Side-chain swaps in an antibody against a nucleotidyl transferase domain

The surface covered by this antibody Fv was a patch of helices, strands and loops on a polymerase nucleotidyl transferase domain-containing protein from Hyphomicrobiales. It mixed leucines, prolines and a tryptophan with threonines and aspartates. All structures and changes in binding described here were computed, and none was measured experimentally.

Target sequence: MRRLAEKQRAQVPVEIQPLIDAIKVRLNPESIWLFGSRARGDNRPDSDWDILVALPDDAKPELLDPLVAWTIKNEIGIPATILSTTSSDLAASWNSKNTIAYDVARGGRRLDV

Starting antibody: VH: QVQLQESGPGLVKPSETLSLTCTVSGFSLSDYQSHWVRQAPGKGLEWLGVISSEGNKPYNTPFTSRLTISVDTSKNQFSLKLSSVTAADTAVYYCARMNGPTIDHWGQGTLVTVSS VL: EIVLTQSPDFQSVTPKEKVTITCRASQSLLRFLHWYQQKPDQSPKLLIKHISTLHSGIPSRFSGSGSGTDFTLTINSLEAEDAATYYCQQNVIAIYTFGQGTKLEIK

Residues were numbered sequentially along each chain, without an antibody numbering scheme. At the start, the heavy chain met target Asp65, Leu67, Trp70 and Thr71, while the light chain met target Pro66, Trp70, Leu83, Asp89, Thr99 and Ile100. Each mutant was built on and compared with the current lead, the best design up to that point.

The first mutant changed light isoleucine 93 to phenylalanine in CDR-L3, where the isoleucine grazed target Pro66, Thr81 and Leu83. The calculation disfavored it. No reliable pose emerged, though an aromatic ring may have fitted this space less well than a branched side chain.

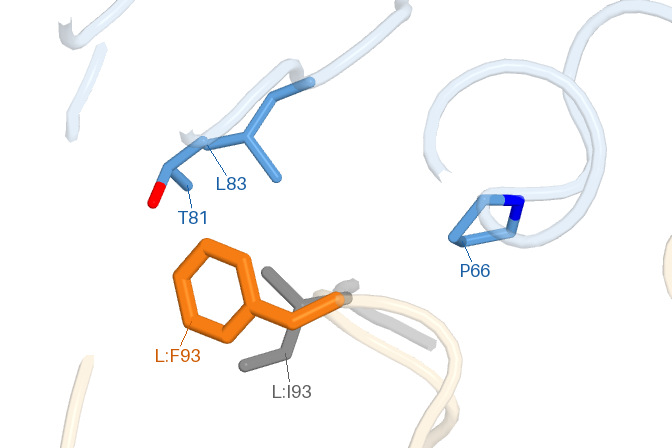
Light isoleucine 93 (gray) to phenylalanine (orange), with target Pro66, Thr81 and Leu83 in blue. Throughout, dashed lines are the polar contacts of just the one model drawn; only those that persist from model to model count as bonds in the text.

Swapping light arginine 31 to glycine removed a CDR-L1 side chain that formed a salt bridge with target Asp89. This mutant was a poorer predicted binder. It could not be placed with confidence; glycine may have made the loop too flexible.

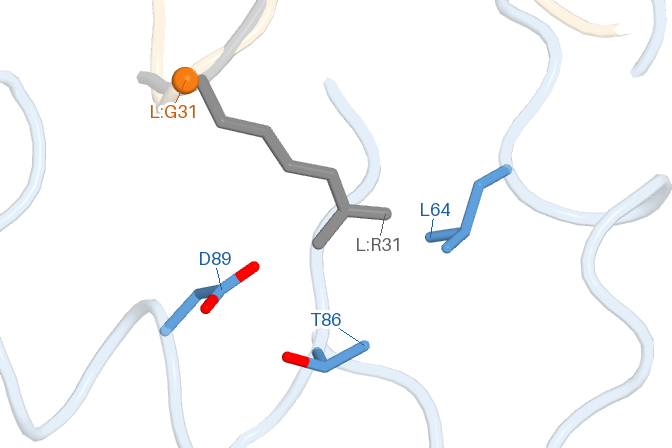
Light arginine 31 to glycine, overlaid on the earlier pose, with target Leu64, Thr86 and Asp89.

In CDR-H1, heavy glutamine 33 to asparagine shortened a residue that hydrogen-bonded to target Asp65 and rested against Leu67. The modelled interface improved, and the mutant became the current lead. Asparagine kept both contacts. Heavy Val50 now met target Leu67, heavy Pro101 met target Pro61, and light Arg31 settled against target Asp89, although heavy Asn56 lost its hydrogen bond to target Thr71. The shorter amide may have let the surfaces sit closer.

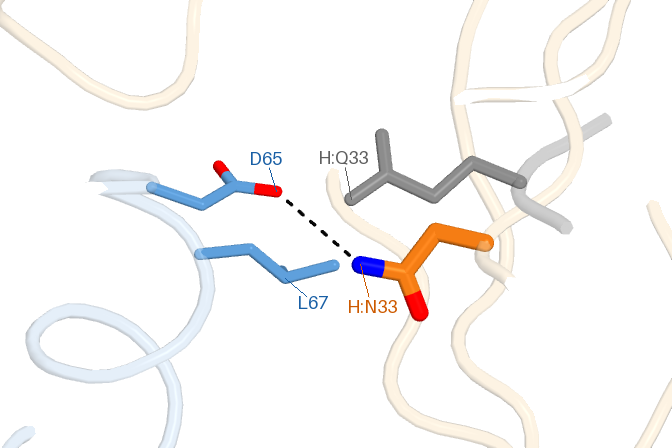
Heavy glutamine 33 to asparagine, with target Asp65 and Leu67.

Light arginine 31 to histidine replaced the side chain that now both leaned on target Asp89 and paired with its charge. The predicted effect was strongly negative. With no trustworthy pose, the cause was uncertain, but a rigid ring may have been hard to accommodate.

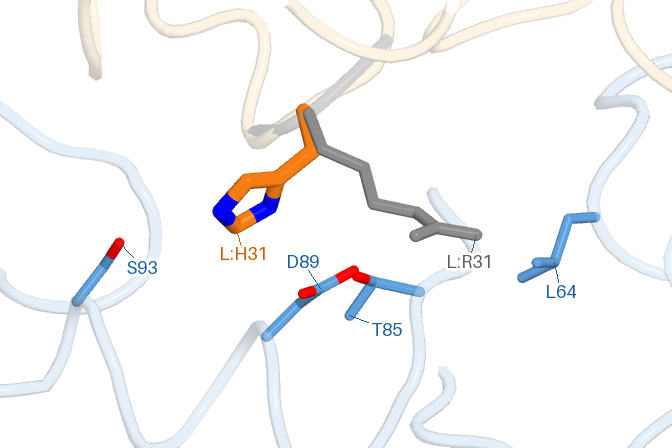
Light arginine 31 to histidine, overlaid on the earlier pose, with target Leu64, Thr85, Asp89 and Ser93.

The next mutant combined heavy proline 101 to leucine, in CDR-H3, with light arginine 31 to lysine. The proline had touched target Pro61, and the arginine had paired with target Asp89. The calculation favored the pair, and both swaps were carried forward. Leucine lay against target Leu64 and Asp65, while lysine preserved the packing and salt bridge. Better hydrophobic contact was a plausible reason, but neither swap could be credited alone.

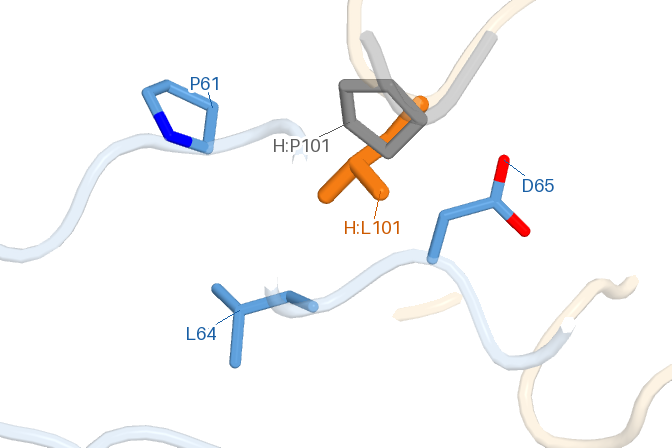
Heavy proline 101 to leucine, with target Pro61, Leu64 and Asp65.

Light isoleucine 93 to glycine removed the side chain that brushed target Pro66, Thr81 and Leu83. The result was a much poorer predicted binder, with no dependable pose. Together with the phenylalanine mutant, this suggested that isoleucine helped shape CDR-L3 despite its slight contact with the target.

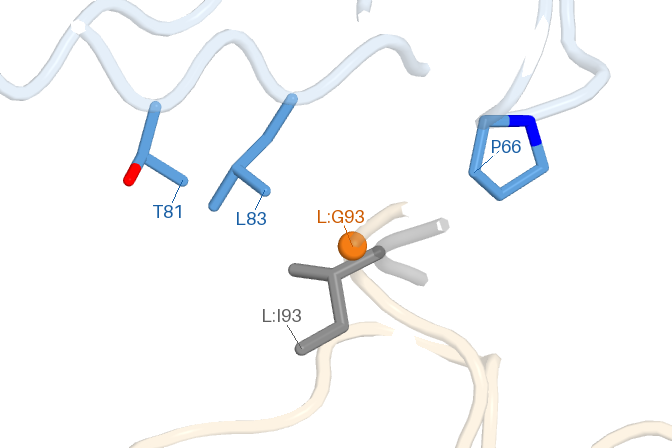
Light isoleucine 93 to glycine, with target Pro66, Thr81 and Leu83.

Light phenylalanine 32 to methionine replaced a CDR-L1 ring that sat against target Leu64 and Ser84. The predicted effect was about neutral, so phenylalanine stayed. Methionine only skimmed target Leu64 and Pro66, and some packing on target Leu67 and Pro66 was lost elsewhere. The contacts did not explain why this cost so little.

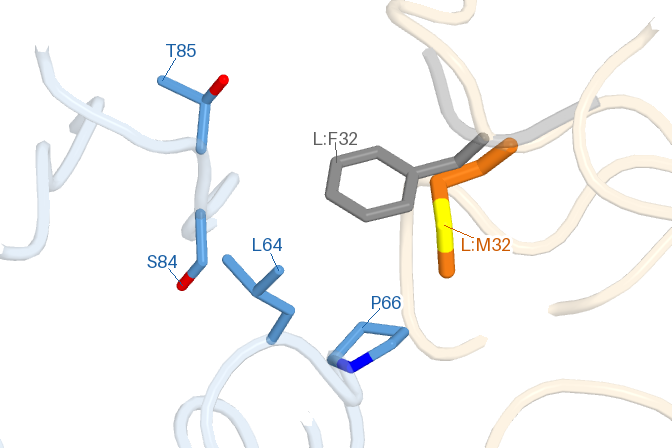
Light phenylalanine 32 to methionine, with target Leu64, Pro66, Ser84 and Thr85.

In CDR-H2, heavy serine 52 to arginine enlarged a residue that just reached target Leu67. The modelled interface deteriorated sharply. Arginine made the same faint contact. Heavy Asn56 gained packing on target Leu67 and a hydrogen bond to Thr71, but heavy Asn33, light Phe32 and light Asn91 each lost packing. A bulky charge beside a hydrophobic residue may have shifted the fit of both chains.

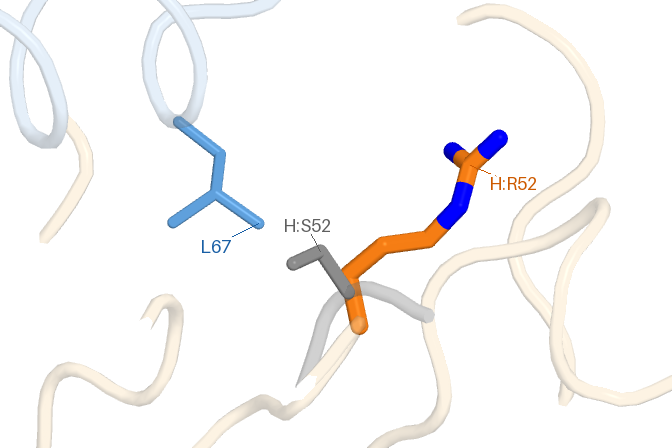
Heavy serine 52 to arginine, with target Leu67.

Heavy methionine 98 to glutamine altered a CDR-H3 residue in marginal contact with target Asp65. This mutant was a better predicted binder and became the current lead. Glutamine hydrogen-bonded to the aspartate, joining heavy Asn33. An amide can donate a hydrogen bond to a carboxylate, as methionine's side chain cannot, and this probably outweighed some lost packing on target Leu67 and Ser84.

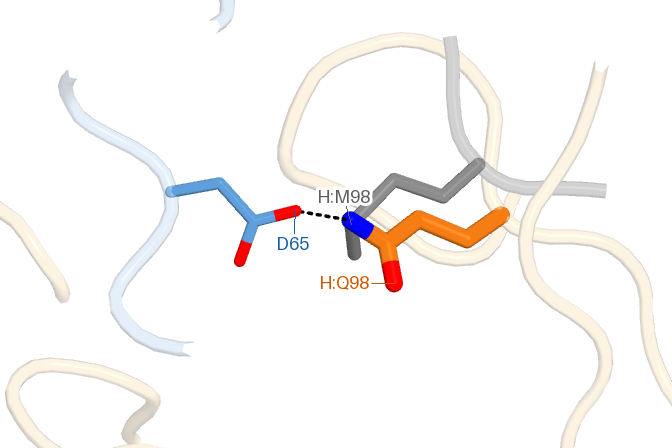
Heavy methionine 98 to glutamine, with target Asp65.

Two CDR-H2 swaps came together, heavy asparagine 56 to tyrosine and heavy proline 58 to leucine. The asparagine had rested on target Thr71, and the proline on target Leu67 and Trp70. The pair was disfavored by the calculation. Those contacts persisted, tyrosine added a hydrogen bond to target Glu75, and light Ala94 reached target Leu67, so the contacts offered no explanation. Losing proline's rigidity may have mattered, but the swaps were not tested separately.

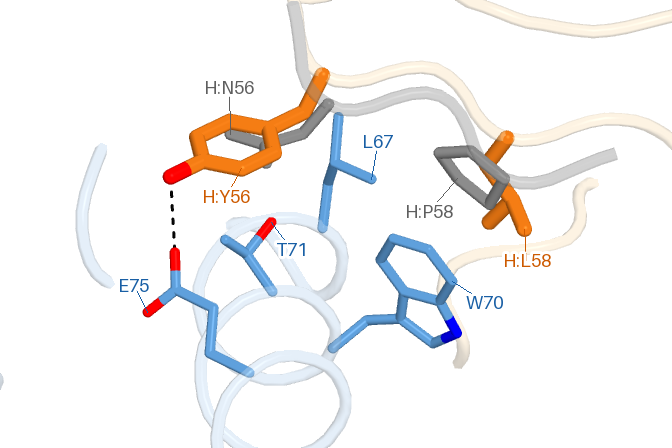
Heavy asparagine 56 to tyrosine and heavy proline 58 to leucine, with target Leu67, Trp70, Thr71 and Glu75.

Light leucine 30 to valine shortened a CDR-L1 residue that lightly touched target Leu52, Leu83, Ser84 and Thr85, all in strands. The calculation strongly disfavored it. Valine lay against target Asp89 instead, while light Val92 and Ile93 gained packing on target Leu83. Leucine's reach toward the strands may have helped position the loop.

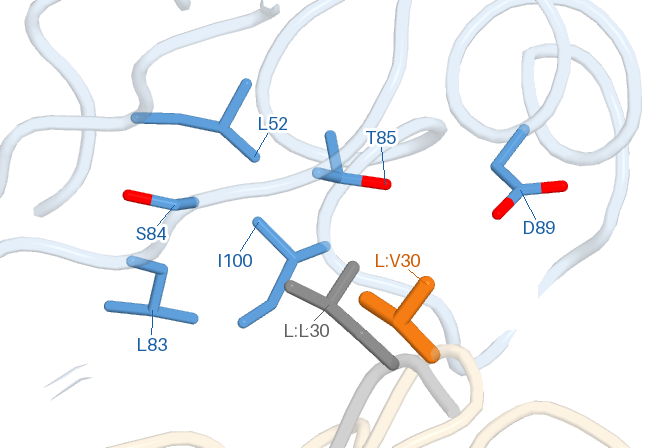
Light leucine 30 to valine, with target Leu52, Leu83, Ser84, Thr85, Asp89 and Ile100.

Also in CDR-L1, light serine 28 to aspartate changed a residue that nestled against target Thr99 and Ile100 and hydrogen-bonded to the latter's backbone. The predicted effect was positive, and the swap joined the current lead. Aspartate made the same contacts. Its carboxylate may have been a better partner for a backbone NH where the target's loop entered a helix.

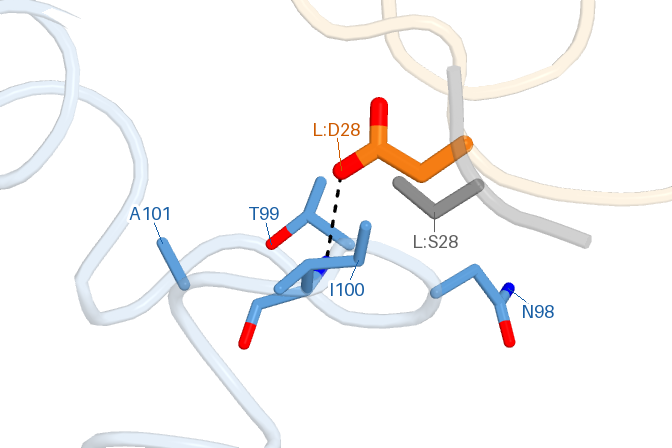
Light serine 28 to aspartate, with target Asn98, Thr99, Ile100 and Ala101.

Heavy proline 58 to tryptophan put a large aromatic group where proline met target Leu67 and Trp70. The modelled interface deteriorated greatly. Tryptophan kept only the Trp70 contact, and heavy Asn56 came away from target Thr71. Both mutants at this position were consistent with a preference for compact, rigid proline.

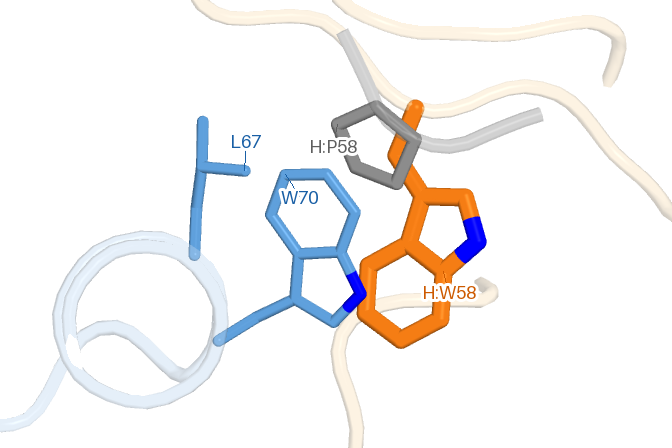
Heavy proline 58 to tryptophan, with target Leu67 and Trp70.

Light lysine 31 to asparagine exchanged the salt-bridge partner of target Asp89 for a neutral amide. Predicted binding was essentially unchanged, and lysine was retained. Asparagine scarcely reached the aspartate. The salt bridge therefore seemed dispensable in this background, suggesting that glycine and histidine had suffered from more than lost charge.

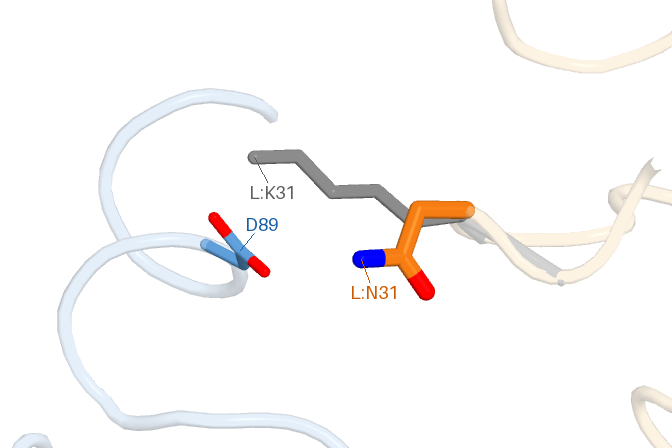
Light lysine 31 to asparagine, with target Asp89.

Light aspartate 28 to isoleucine replaced the residue that lay against target Thr99 and Ile100 and bonded to the Ile100 backbone. This mutant was a far poorer predicted binder. Isoleucine extended the packing to target Asn98 but lost the hydrogen bond, which both serine and aspartate had supplied and which probably mattered more.

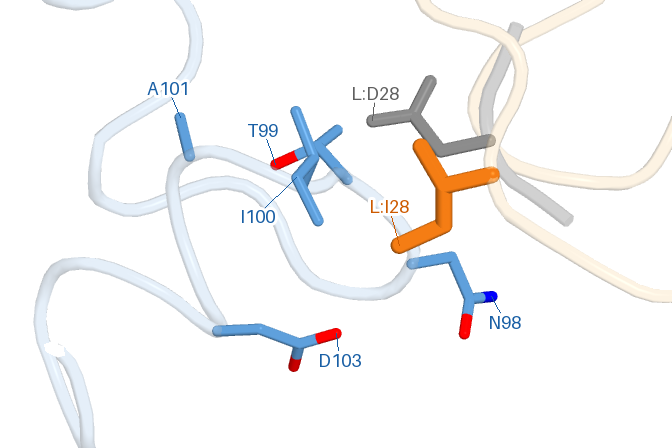
Light aspartate 28 to isoleucine, with target Asn98, Thr99, Ile100, Ala101 and Asp103.

The best design of the series carried heavy Asn33, Gln98 and Leu101 with light Asp28 and Lys31. It was a far better predicted binder than the start, and its interface was modelled with confidence.

Final antibody: VH: QVQLQESGPGLVKPSETLSLTCTVSGFSLSDYNSHWVRQAPGKGLEWLGVISSEGNKPYNTPFTSRLTISVDTSKNQFSLKLSSVTAADTAVYYCARQNGLTIDHWGQGTLVTVSS VL: EIVLTQSPDFQSVTPKEKVTITCRASQDLLKFLHWYQQKPDQSPKLLIKHISTLHSGIPSRFSGSGSGTDFTLTINSLEAEDAATYYCQQNVIAIYTFGQGTKLEIK

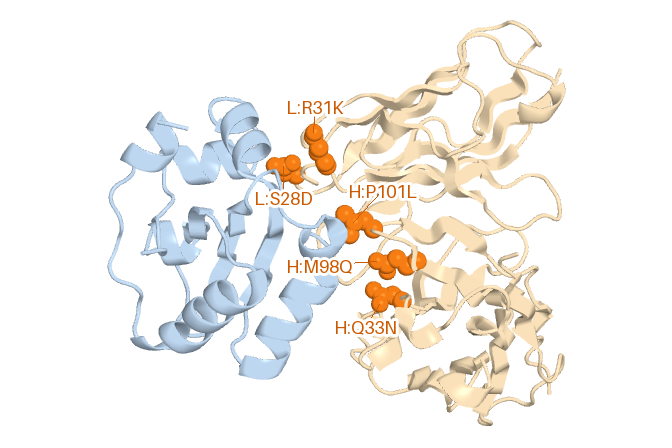
The whole final complex, with the target pale blue, the antibody pale orange and the side chains that differ from the start as orange spheres.

Against this target, the predictions favored well-placed hydrogen bonds: amides at heavy 33 and 98 for target Asp65, and a small acceptor at light 28, preferably aspartate, for the target Ile100 backbone. Nonpolar packing surrounded these bonds, with heavy Pro58 on target Leu67 and Trp70, heavy Leu101 and light Phe32 on target Leu64, and light Ala94 on target Pro66 and Trp70. Lysine and asparagine served about equally at light 31, as did phenylalanine and methionine at light 32. The calculation also favored keeping light Leu30, light Ile93 and heavy Ser52, however faint their contacts. It disfavored arginine at heavy 52, tryptophan at heavy 58, heavy Tyr56 combined with Leu58, isoleucine at light 28, valine at light 30, and glycine or an aromatic ring at light 31 or 93.